Computational notebook: a minibinder for a CBS domain protein

The target is the CBS domain-containing protein from Aeropyrum, possibly one domain of it.

Target sequence: MYSAYKSIDAAVKPLTAAPQTPVREVVKMMYTQGKSAAVVVDQDNRPIGIFTERDVVRVVATGGDLDAPVEEYMTRNPVAVRDNESLTKALALMIEHRVRHLPVVDQEGKLVGIITASSITEVLKRYKEEVGELE

Starting minibinder sequence: SLEEKLEEQIEILRALVPKLVEEGKMSEEVAKIAERLIEKAEKKAKNGKEAKEKQIFAAEQVVFQAAFGGDDDDDDY

The predicted pose of the binder on its target:
């Protein structure tokens, strides 16, 4: 049932980086792993930032230092959703905060996944197929 | 309870429609469609739990497409 979908059900495996990781290396990981964002985590695996393809464009456009730590260019304190919150709540957070990447955290605040526009598309497609077969 | 979750989802979706219109991501015509779908979902509470979920899904599809179906020039991340 669609109403039973939780944020974790729409989450995919996040690309993570330490805050001191050079931007160049984060961009390389994003490219090689096919990820549009990296979640920057502290030593307890808590999200402290997010760095996206849009941020890559900004770093290049402003003459930023690709050898600087990613923490210098990341968006700090990204909005996140708890893994047990509804998918509808996750969608609302993304719309209200104007974000296309939403970290998913457990009850301790540790990163367990990421929701993207693509991952929501897949959940909605799966539900549509389930409803079509039941009707 | 499932009924409480369904009502919460309806309230969330209802609040999102005017925000998307204000942001220019949803036309007033599409907003009226979304609001009509949300109203239908609200009215189906007692005799059609499956029908209520189907109506919520339809409304959420409209909201999702408005929010993320275009480019991301205005998105923060």
């Amino acid at each position: 049932m669609y109403s039973a979908y939780k944020s974790i059900d729409a989450a995919v495996k996040p690309l993570t980086a330490a805050p001191q990781t050079p931007v160049r290396e984060v961009v390389k990981m994003m490219y090689t792993q096919g990820k549009s964002a990296a979640v920057v985590v502290d030593q307890d695996n808590r999200p402290i930032g997010i760095f996206t393809e849009r941020d890559v464009v900004r770093v290049v456009a402003t003459g930023g230092d690709l050898d600087a730590p990613v923490e210098e260019y990341m968006t700090r304190n990204p909005v996140a959703v708890r893994d047990n919150e509804s998918l509808t709540k996750a969608l609302a957070l993304m719309i209200e905060h104007r974000v296309r990447h939403l970290p998913v955290v457990d009850q301790e605040g540790k990163l367990v996944g990421i929701i993207t526009a693509s991952s929501i598309t897949e959940v909605l497609k799966r539900y549509k197929e389930e409803v079509g077969e039941l009707e | 309870s499932l009924e409480e979750k369904l009502e919460e989802q309806i309230e969330i979706l209802r609040a999102l429609v005017p925000k998307l219109v204000e942001e220019g991501k949803m036309s007033e015509e599409v907003a009226k469609i979304a609001e009509r779908l949300i109203e239908k979902a609200e009215k189906k509470a007692k005799n059609g739990k499956e029908a209520k979920e189907k109506q919520i899904f339809a409304a959420e599809q409209v909201v999702f497409q408005a929010a993320f179906g275009g480019d991301d020039d205005d998105d923060d991340y």

Every structure and every outcome below is a structure prediction model's view of the interface, computed and not measured in a lab.

The first candidate carries one edit to the starting design, Phe68 to Glu. Phe68 sits on the binder's helix 3, where it packs against the target's Leu91, Met94, Ile95, Arg100 and Ala117, and its backbone hydrogen-bonds to Arg100. The edit is predicted to be strongly deleterious, so the starting design remains the current lead. The model no longer places Glu68 reliably against the target. The likely reason is that a charged side chain suits this largely greasy patch poorly, even with Arg100 at its edge.

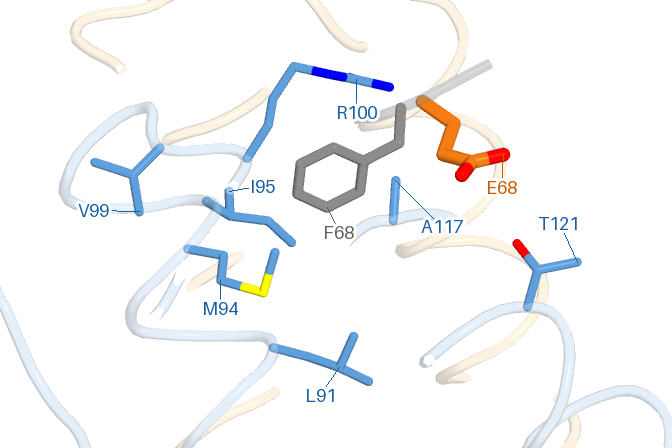
Binder edit Phe68 to Glu, with the old side chain in gray, the new one in orange and the target's residues, including Leu91, Met94, Ile95 and Arg100, in blue. Throughout, dashed lines are the polar contacts of just the one model drawn; a bond that most other predictions lack is treated as absent in the text.

The next candidate pairs two edits on helix 1 of the binder, Leu16 to Phe and Glu23 to Met. In the current lead, Leu16 packs on the target's Ala92 and Ile95, while Glu23 forms a salt bridge with the target's Arg98. Computed binding goes down, and neither edit is kept. Neither new residue has a dependable position in the model. Met23 cannot form a salt bridge with Arg98, and Phe16 is bulkier than the leucine it replaces; either could contribute, and the pair does not show which matters more.

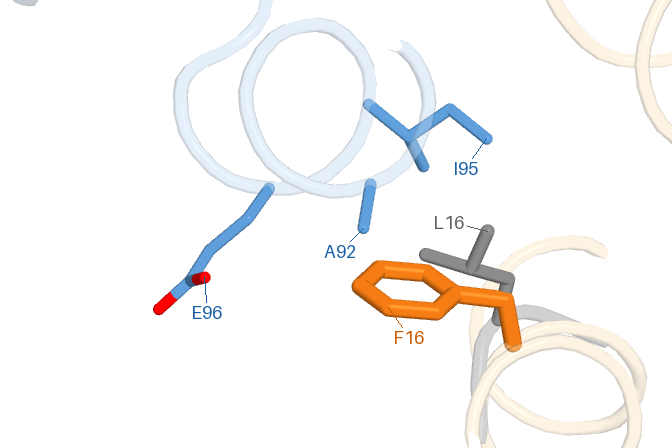
Binder edit Leu16 to Phe, near the target's Ala92, Ile95 and Glu96.

Now Gln9 to Leu, also on helix 1. Gln9 packs on the target's Thr88 and hydrogen-bonds with it. The calculation strongly disfavors the edit, and the lead is unchanged. Leu9 has no trustworthy placement at the interface. Leucine's side chain cannot hydrogen-bond, so losing the polar partner for Thr88 probably accounts for part of the drop.

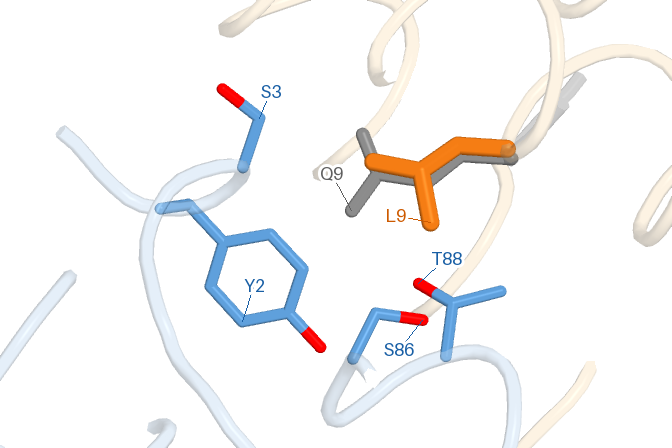
Binder edit Gln9 to Leu, near the target's Tyr2, Ser3, Ser86 and Thr88.

Two neighbors at the start of helix 3 change together next: Glu53 to Leu and Lys54 to Ala. Glu53 packs on the target's Met1 and Ser3 and hydrogen-bonds with Ser3. Lys54 packs on the target's Val131 and forms a salt bridge with its Glu135. The pair is predicted to be neutral, and the current lead stays as it is. Leu53 packs on the target's Tyr2 and Ser3, and its backbone hydrogen-bonds to Tyr127; Ala54 only grazes Tyr127. Perhaps the apolar contact from Leu53 makes up for the polar contacts given up, though the two effects cannot be separated here.

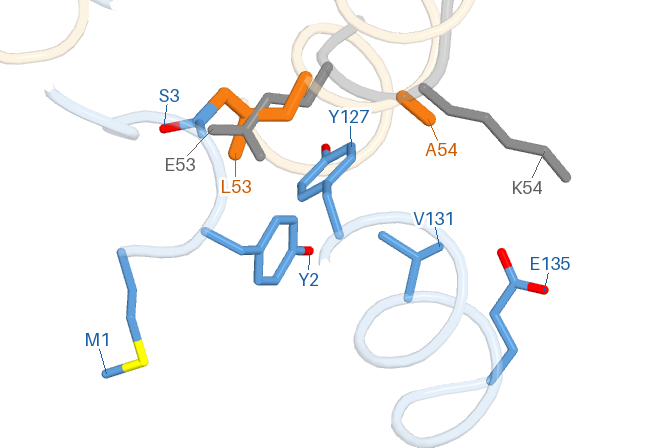
Binder edits Glu53 to Leu and Lys54 to Ala, near the target's Met1, Tyr2, Ser3, Tyr127, Val131 and Glu135.

This candidate combines Lys54 to Arg on helix 3 with Asp75 to Phe in the binder's C-terminal loop. Lys54 has the contacts just described. Asp75 packs on the target's Arg98 and Arg100, forms a salt bridge with Arg100, and hydrogen-bonds through its backbone to the target's Arg54. The pair is predicted to boost binding, and both edits carry forward in a new current lead. Phe75 keeps the backbone hydrogen bond and packs on the target's Arg98, Val99 and Arg100, while the binder's Arg54 merely brushes Tyr127. Elsewhere, the binder's Phe64 gains packing on Leu91, and Asp72 picks up a salt bridge with Arg100, while Gly70 loses its backbone hydrogen bond to that arginine. A flat aromatic ring can stack on arginine side chains, which may help at position 75, but the gain belongs to the pair.

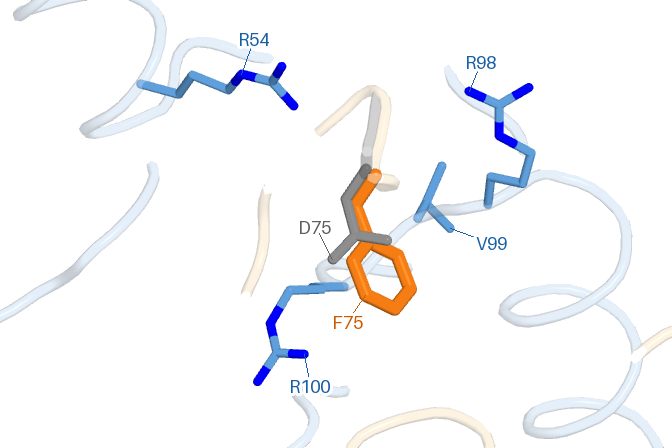
Binder edit Asp75 to Phe, near the target's Arg54, Arg98, Val99 and Arg100.

Position 53 comes up again, this time alone: Glu53 to Met. In the current lead, Glu53 packs on the target's Ser3, hydrogen-bonds with it, and makes another hydrogen bond to the backbone of Met1. The edit is predicted to be beneficial, and Met53 joins the current lead. It packs on the target's Tyr2 and Ser3. Gln9 shifts its packing from Ser3 to Ser86, Glu60 loses its contacts with Tyr2, and the binder's Glu8 now lies near the target's Glu85, a pairing of like charges. The likely gain is a flexible, apolar side chain beside Tyr2 in place of a charged one.

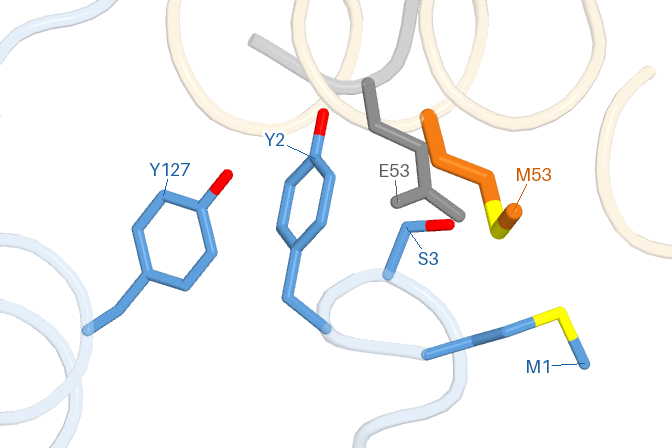
Binder edit Glu53 to Met, near the target's Met1, Tyr2, Ser3 and Tyr127.

Next is Phe64 to His, in the middle of helix 3. Phe64 packs on the target's Leu91, Ala117, Ile120 and Leu124. The edit is predicted to diminish binding, and Phe64 stays in the lead. His64 still packs on Leu91, Ile120 and Leu124, adds Thr121, and hydrogen-bonds to the backbone of Ala117. Ile12 loses its packing on the target's Lys89, while the close approach of Glu8 to Glu85 disappears. Histidine is more polar than phenylalanine, and the new hydrogen bond seems not to repay that cost among mostly apolar neighbors.

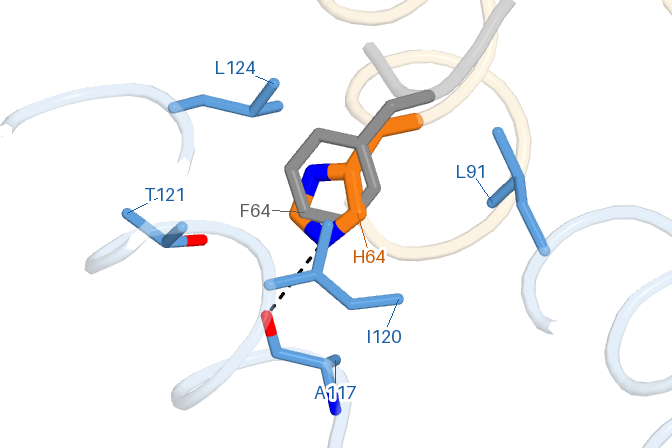
Binder edit Phe64 to His, near the target's Leu91, Ala117, Ile120, Thr121 and Leu124.

The next candidate has two adjacent helix 3 edits, Arg54 to Ala and Gln55 to Tyr. The binder's Arg54 packs on the target's Leu134; Gln55 has no lasting contact with the target. Computed binding goes down, and the pair is set aside. Ala54 just skims the target's Tyr127, and Tyr55 finds no stable partner. Farther along the helix, Phe68 loses its packing on Ala117. Alanine is too short to replace arginine's reach, a plausible part of the loss, but the edits are not tested separately.

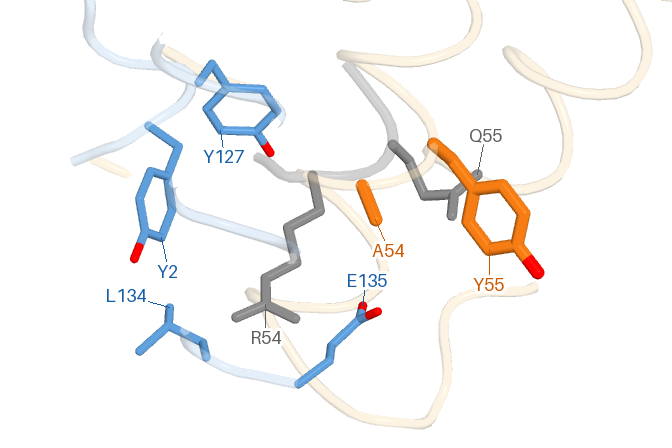
Binder edits Arg54 to Ala and Gln55 to Tyr, near the target's Tyr2, Tyr127, Leu134 and Glu135.

Leu16 to Tyr on helix 1 now goes in alongside Phe75 to Ala in the C-terminal loop. Leu16 packs on the target's Ala92 and Ile95. Phe75 shows no steady contact in this comparison, although it packed on the target when it was introduced. The pair is predicted to be badly damaging, and the current lead keeps Leu16 and Phe75. The model does not settle on a position for either new residue. Tyrosine is larger and more polar than leucine, which may not suit the space by Ala92 and Ile95; how much Ala75 adds to the drop is unknown.

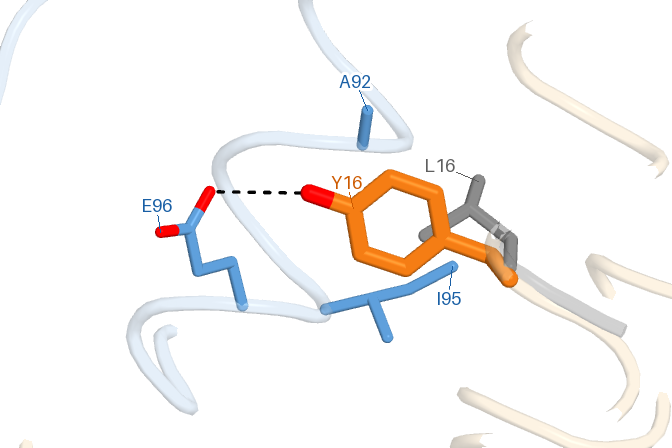
Binder edit Leu16 to Tyr, near the target's Ala92, Ile95 and Glu96.

Another pair follows: Lys19 to Arg on helix 1 and Phe64 to Tyr on helix 3. Lys19 makes only slight contact with the target's Glu96, while Phe64 keeps its packing on Leu91, Ala117, Ile120 and Leu124. This combination is heavily disfavored by the calculation, and the lead does not change. Yet several contacts look richer: Arg19 packs on Glu96 and hydrogen-bonds to its backbone, and Tyr64 hydrogen-bonds with Thr121 and to the backbone of Ala117. Against that, Arg19 lies near the like-charged Arg98, Tyr64 no longer packs on Leu91, and Phe68 loses Ala117. Tyrosine's added hydroxyl may be unwelcome in this apolar area, though Arg19 could share the blame.

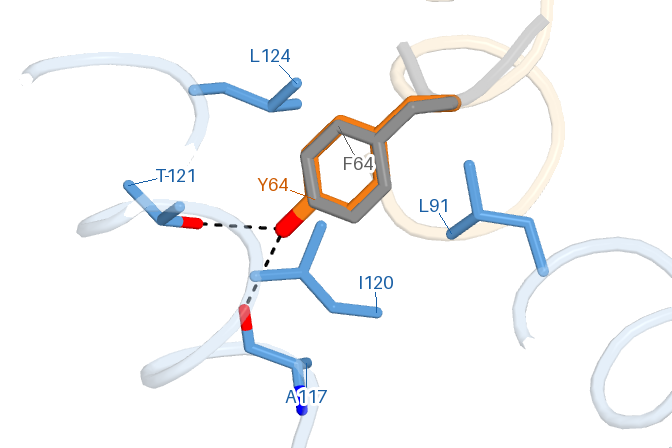
Binder edit Phe64 to Tyr, near the target's Leu91, Ala117, Ile120, Thr121 and Leu124.

A single edit on helix 1 comes next, Glu23 to Asp. Glu23 holds a salt bridge with the target's Arg98. The edit is predicted to be tolerated, with binding about level, and the current lead keeps Glu23. Asp23 forms the same salt bridge. Lys19 gains packing on the target's Ile95, and Met53 loses its packing on Tyr2. Both residues are acids, so the attraction to Arg98 probably survives the shorter side chain.

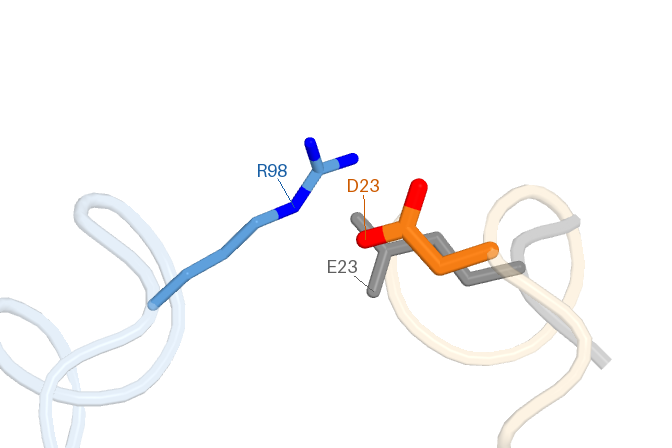
Binder edit Glu23 to Asp, near the target's Arg98.

Val63 to Thr, on helix 3, is next. Val63 lightly touches the target's Ile95. Computed binding goes down by a large margin, and Val63 remains. Thr63 has the same light touch on Ile95, and the only listed change is Phe68 losing its packing on Ala117. Threonine is close to valine in size but more polar, which may count here; even so, the contacts do not explain so large a drop.

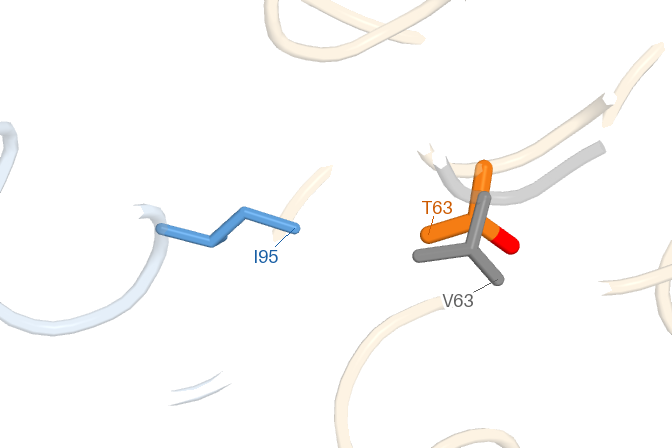
Binder edit Val63 to Thr, near the target's Ile95.

Attention moves one turn back along helix 3, to Glu60 to Phe. Glu60 hydrogen-bonds with the target's Thr88. The edit is predicted to be advantageous, and Phe60 enters the new current lead. It packs on the target's Leu87, Thr88, Leu91, Ile120 and Leu124, and the binder's Phe57 adds packing on Tyr5. The likely reason is that an apolar aromatic side chain suits this leucine-rich and isoleucine-lined surface better than a charged one, even at the cost of the hydrogen bond.

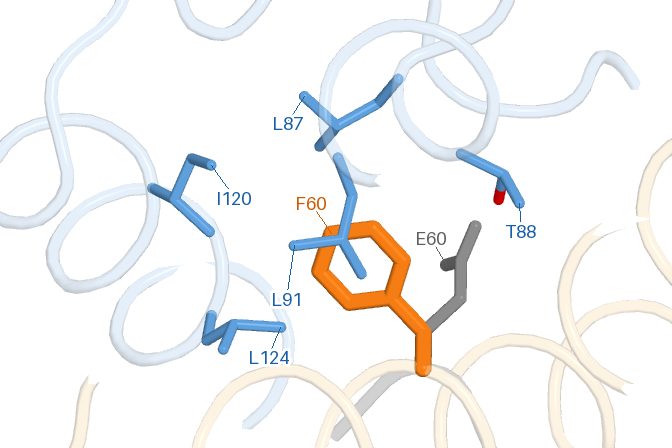
Binder edit Glu60 to Phe, near the target's Leu87, Thr88, Leu91, Ile120 and Leu124.

The next candidate joins Lys19 to Met on helix 1 with Glu50 to Gln near the start of helix 3. Lys19 packs on the target's Ile95 and Glu96; Glu50 makes slight contact with Tyr2. The two together are predicted to be neutral, and neither is adopted. Met19 still packs on Glu96 but not on Ile95, and Gln50 has no lasting contact. Both old residues seem to contribute little through their charge, although opposing small effects could also cancel.

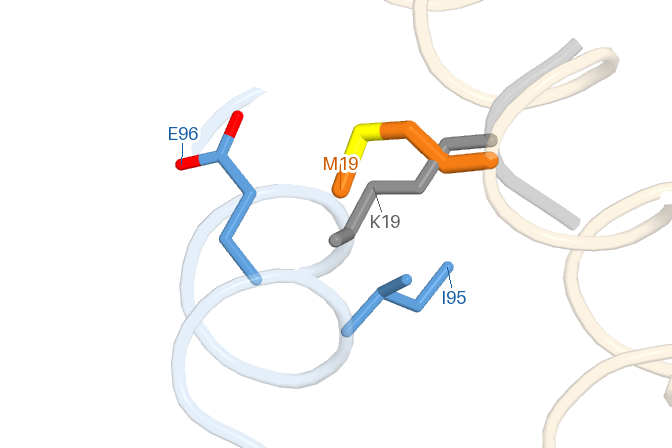
Binder edit Lys19 to Met, near the target's Ile95 and Glu96.

Position 60 is edited again, Phe60 to Trp. Phe60 packs on the target's Leu87, Thr88, Leu91, Ile120 and Leu124. The edit is predicted to diminish binding greatly, and Phe60 stays. Trp60 packs only on Thr88 and Leu91. Gln9 loses both its hydrogen bond with Thr88 and its packing on Ser86, and Ile12 lets go of Lys89. Small gains appear at the edges, with Lys5 on Ser3 and the binder's Arg54 on Glu135, while Lys25 comes near the like-charged Arg98. Tryptophan is larger than phenylalanine and may be too big for this spot.

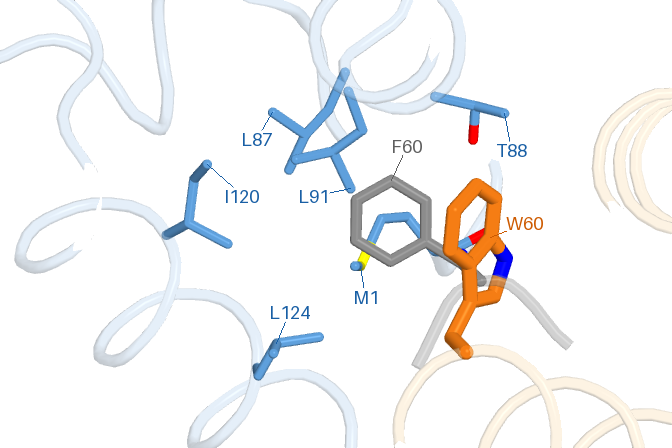
Binder edit Phe60 to Trp, near the target's Met1, Leu87, Thr88, Leu91, Ile120 and Leu124.

In the C-terminal loop, the edit is Asp76 to Asn. Asp76 meets the target's Arg98 through a hydrogen bond between the two backbones. The calculation neither favors nor disfavors the edit, so Asp76 stays. Asn76 keeps that backbone pairing, and its side chain adds a hydrogen bond to the backbone of His97. The retained backbone contact may be what matters most, since a change of side chain hardly registers.

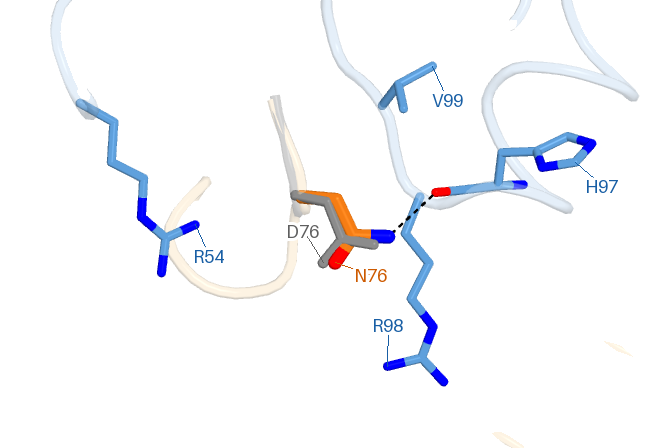
Binder edit Asp76 to Asn, near the target's Arg54, His97, Arg98 and Val99.

Glu23 to Asp returns, now on a lead that carries Phe60. Glu23 again forms its salt bridge with the target's Arg98. Predicted binding is essentially unchanged, and the lead retains Glu23. Asp23 keeps the salt bridge, while Lys19 now sits near the like-charged Arg98. As before, either acid appears able to answer the arginine.

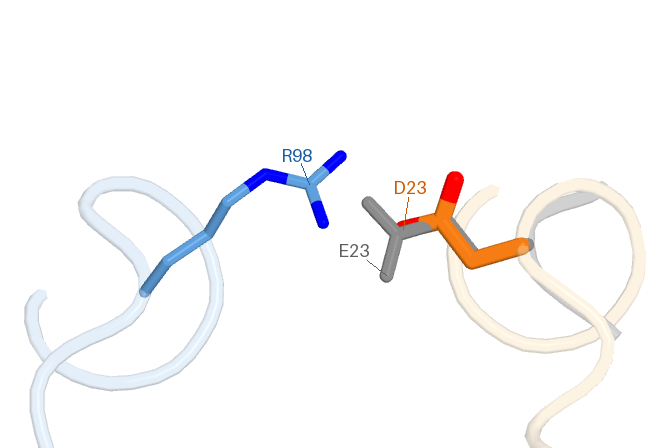
Binder edit Glu23 to Asp in the Phe60 background, near the target's Arg98.

Two aromatic positions change together: Phe64 to Trp on helix 3 and Phe75 to Asn in the loop. Phe64 packs on the target's Leu91, Ala117, Ile120 and Leu124. Phe75 packs on Arg98, Val99 and Arg100, with its backbone hydrogen-bonded to the target's Arg54. The pair is predicted to be deleterious, and the current lead keeps both phenylalanines. Trp64 packs on the same four residues. Asn75 keeps the backbone bond and gains hydrogen bonds with Arg100 and to the backbone of Arg98, but no longer packs on Val99; Phe68 also loses Ala117. Losing the apolar ring at 75 or adding bulk at 64 could be responsible, and the contacts do not decide between them.

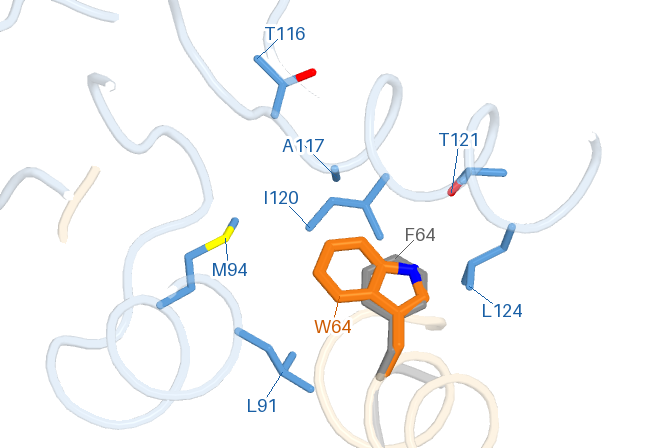
Binder edit Phe64 to Trp, near the target's Leu91, Met94, Ala117, Ile120, Thr121 and Leu124.

One more candidate pairs Ile33 to Arg on helix 2 with Gln55 to Tyr on helix 3. Neither Ile33 nor Gln55 has a steady contact with the target. The pair is predicted to be beneficial, and both edits enter the lead. Tyr55 packs on the target's Leu134, as does the neighboring Arg54 of the binder, while Arg33 still touches nothing on the target. The new aromatic contact is a reasonable source of the gain, but Arg33 might also help in some way the contacts do not show.

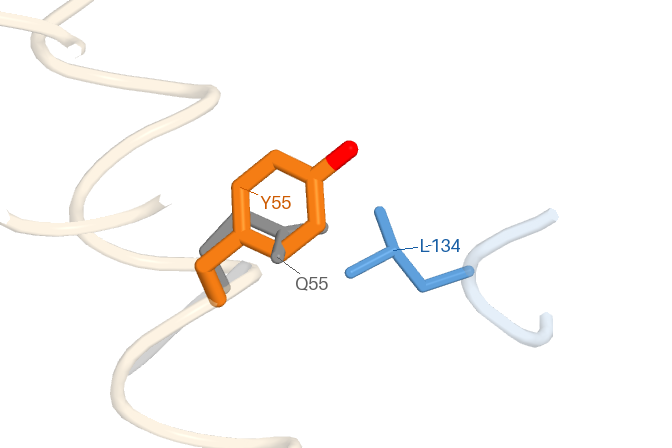
Binder edit Gln55 to Tyr, near the target's Leu134.

This last lead is the best design overall, and its predicted improvement over the starting design is large. It carries Ile33 to Arg, Glu53 to Met, Lys54 to Arg, Gln55 to Tyr, Glu60 to Phe and Asp75 to Phe.

Final minibinder sequence: SLEEKLEEQIEILRALVPKLVEEGKMSEEVAKRAERLIEKAEKKAKNGKEAKMRYIFAAFQVVFQAAFGGDDDDFDY

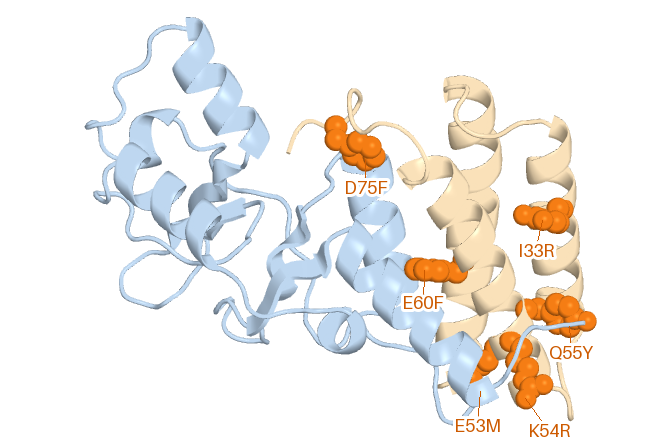
The whole final complex, with the target in pale blue, the binder in pale orange and the side chains that differ from the start as orange spheres.

Taken together, the predictions favor a binder that sets an apolar face of helix 3 against the target's Leu87, Leu91, Ile95, Ala117, Ile120 and Leu124. Phenylalanine is the favored choice at positions 60, 64 and 68. A charge is costly at 68, tryptophan at 60 and histidine at 64; tyrosine and tryptophan at 64 also fare poorly, but only alongside other edits. Val63 is best left alone, for reasons the contacts leave unclear. Methionine at 53 is favored over glutamate beside the target's N-terminal residues.

On helix 1, the predictions favor keeping Gln9 as a polar partner for Thr88, and an acid at 23, either glutamate or aspartate, to meet Arg98. Leu16 by Ala92 and Ile95 also looks worth keeping, since both larger aromatics there come with losses, though never tested alone. Position 19 appears more forgiving, at least toward methionine.

In the C-terminal loop, phenylalanine at 75 is favored next to Arg98, Val99 and Arg100, with the caution that each test there was paired with another edit. Position 76 accepts aspartate or asparagine while its backbone contact holds. Tyrosine at 55, with arginine at 54, can reach Leu134, but the support for both comes from paired edits. Above all, the predictions advise against putting charge or extra bulk into the apolar center, and against trading away the polar contacts with Thr88 and Arg98 around it.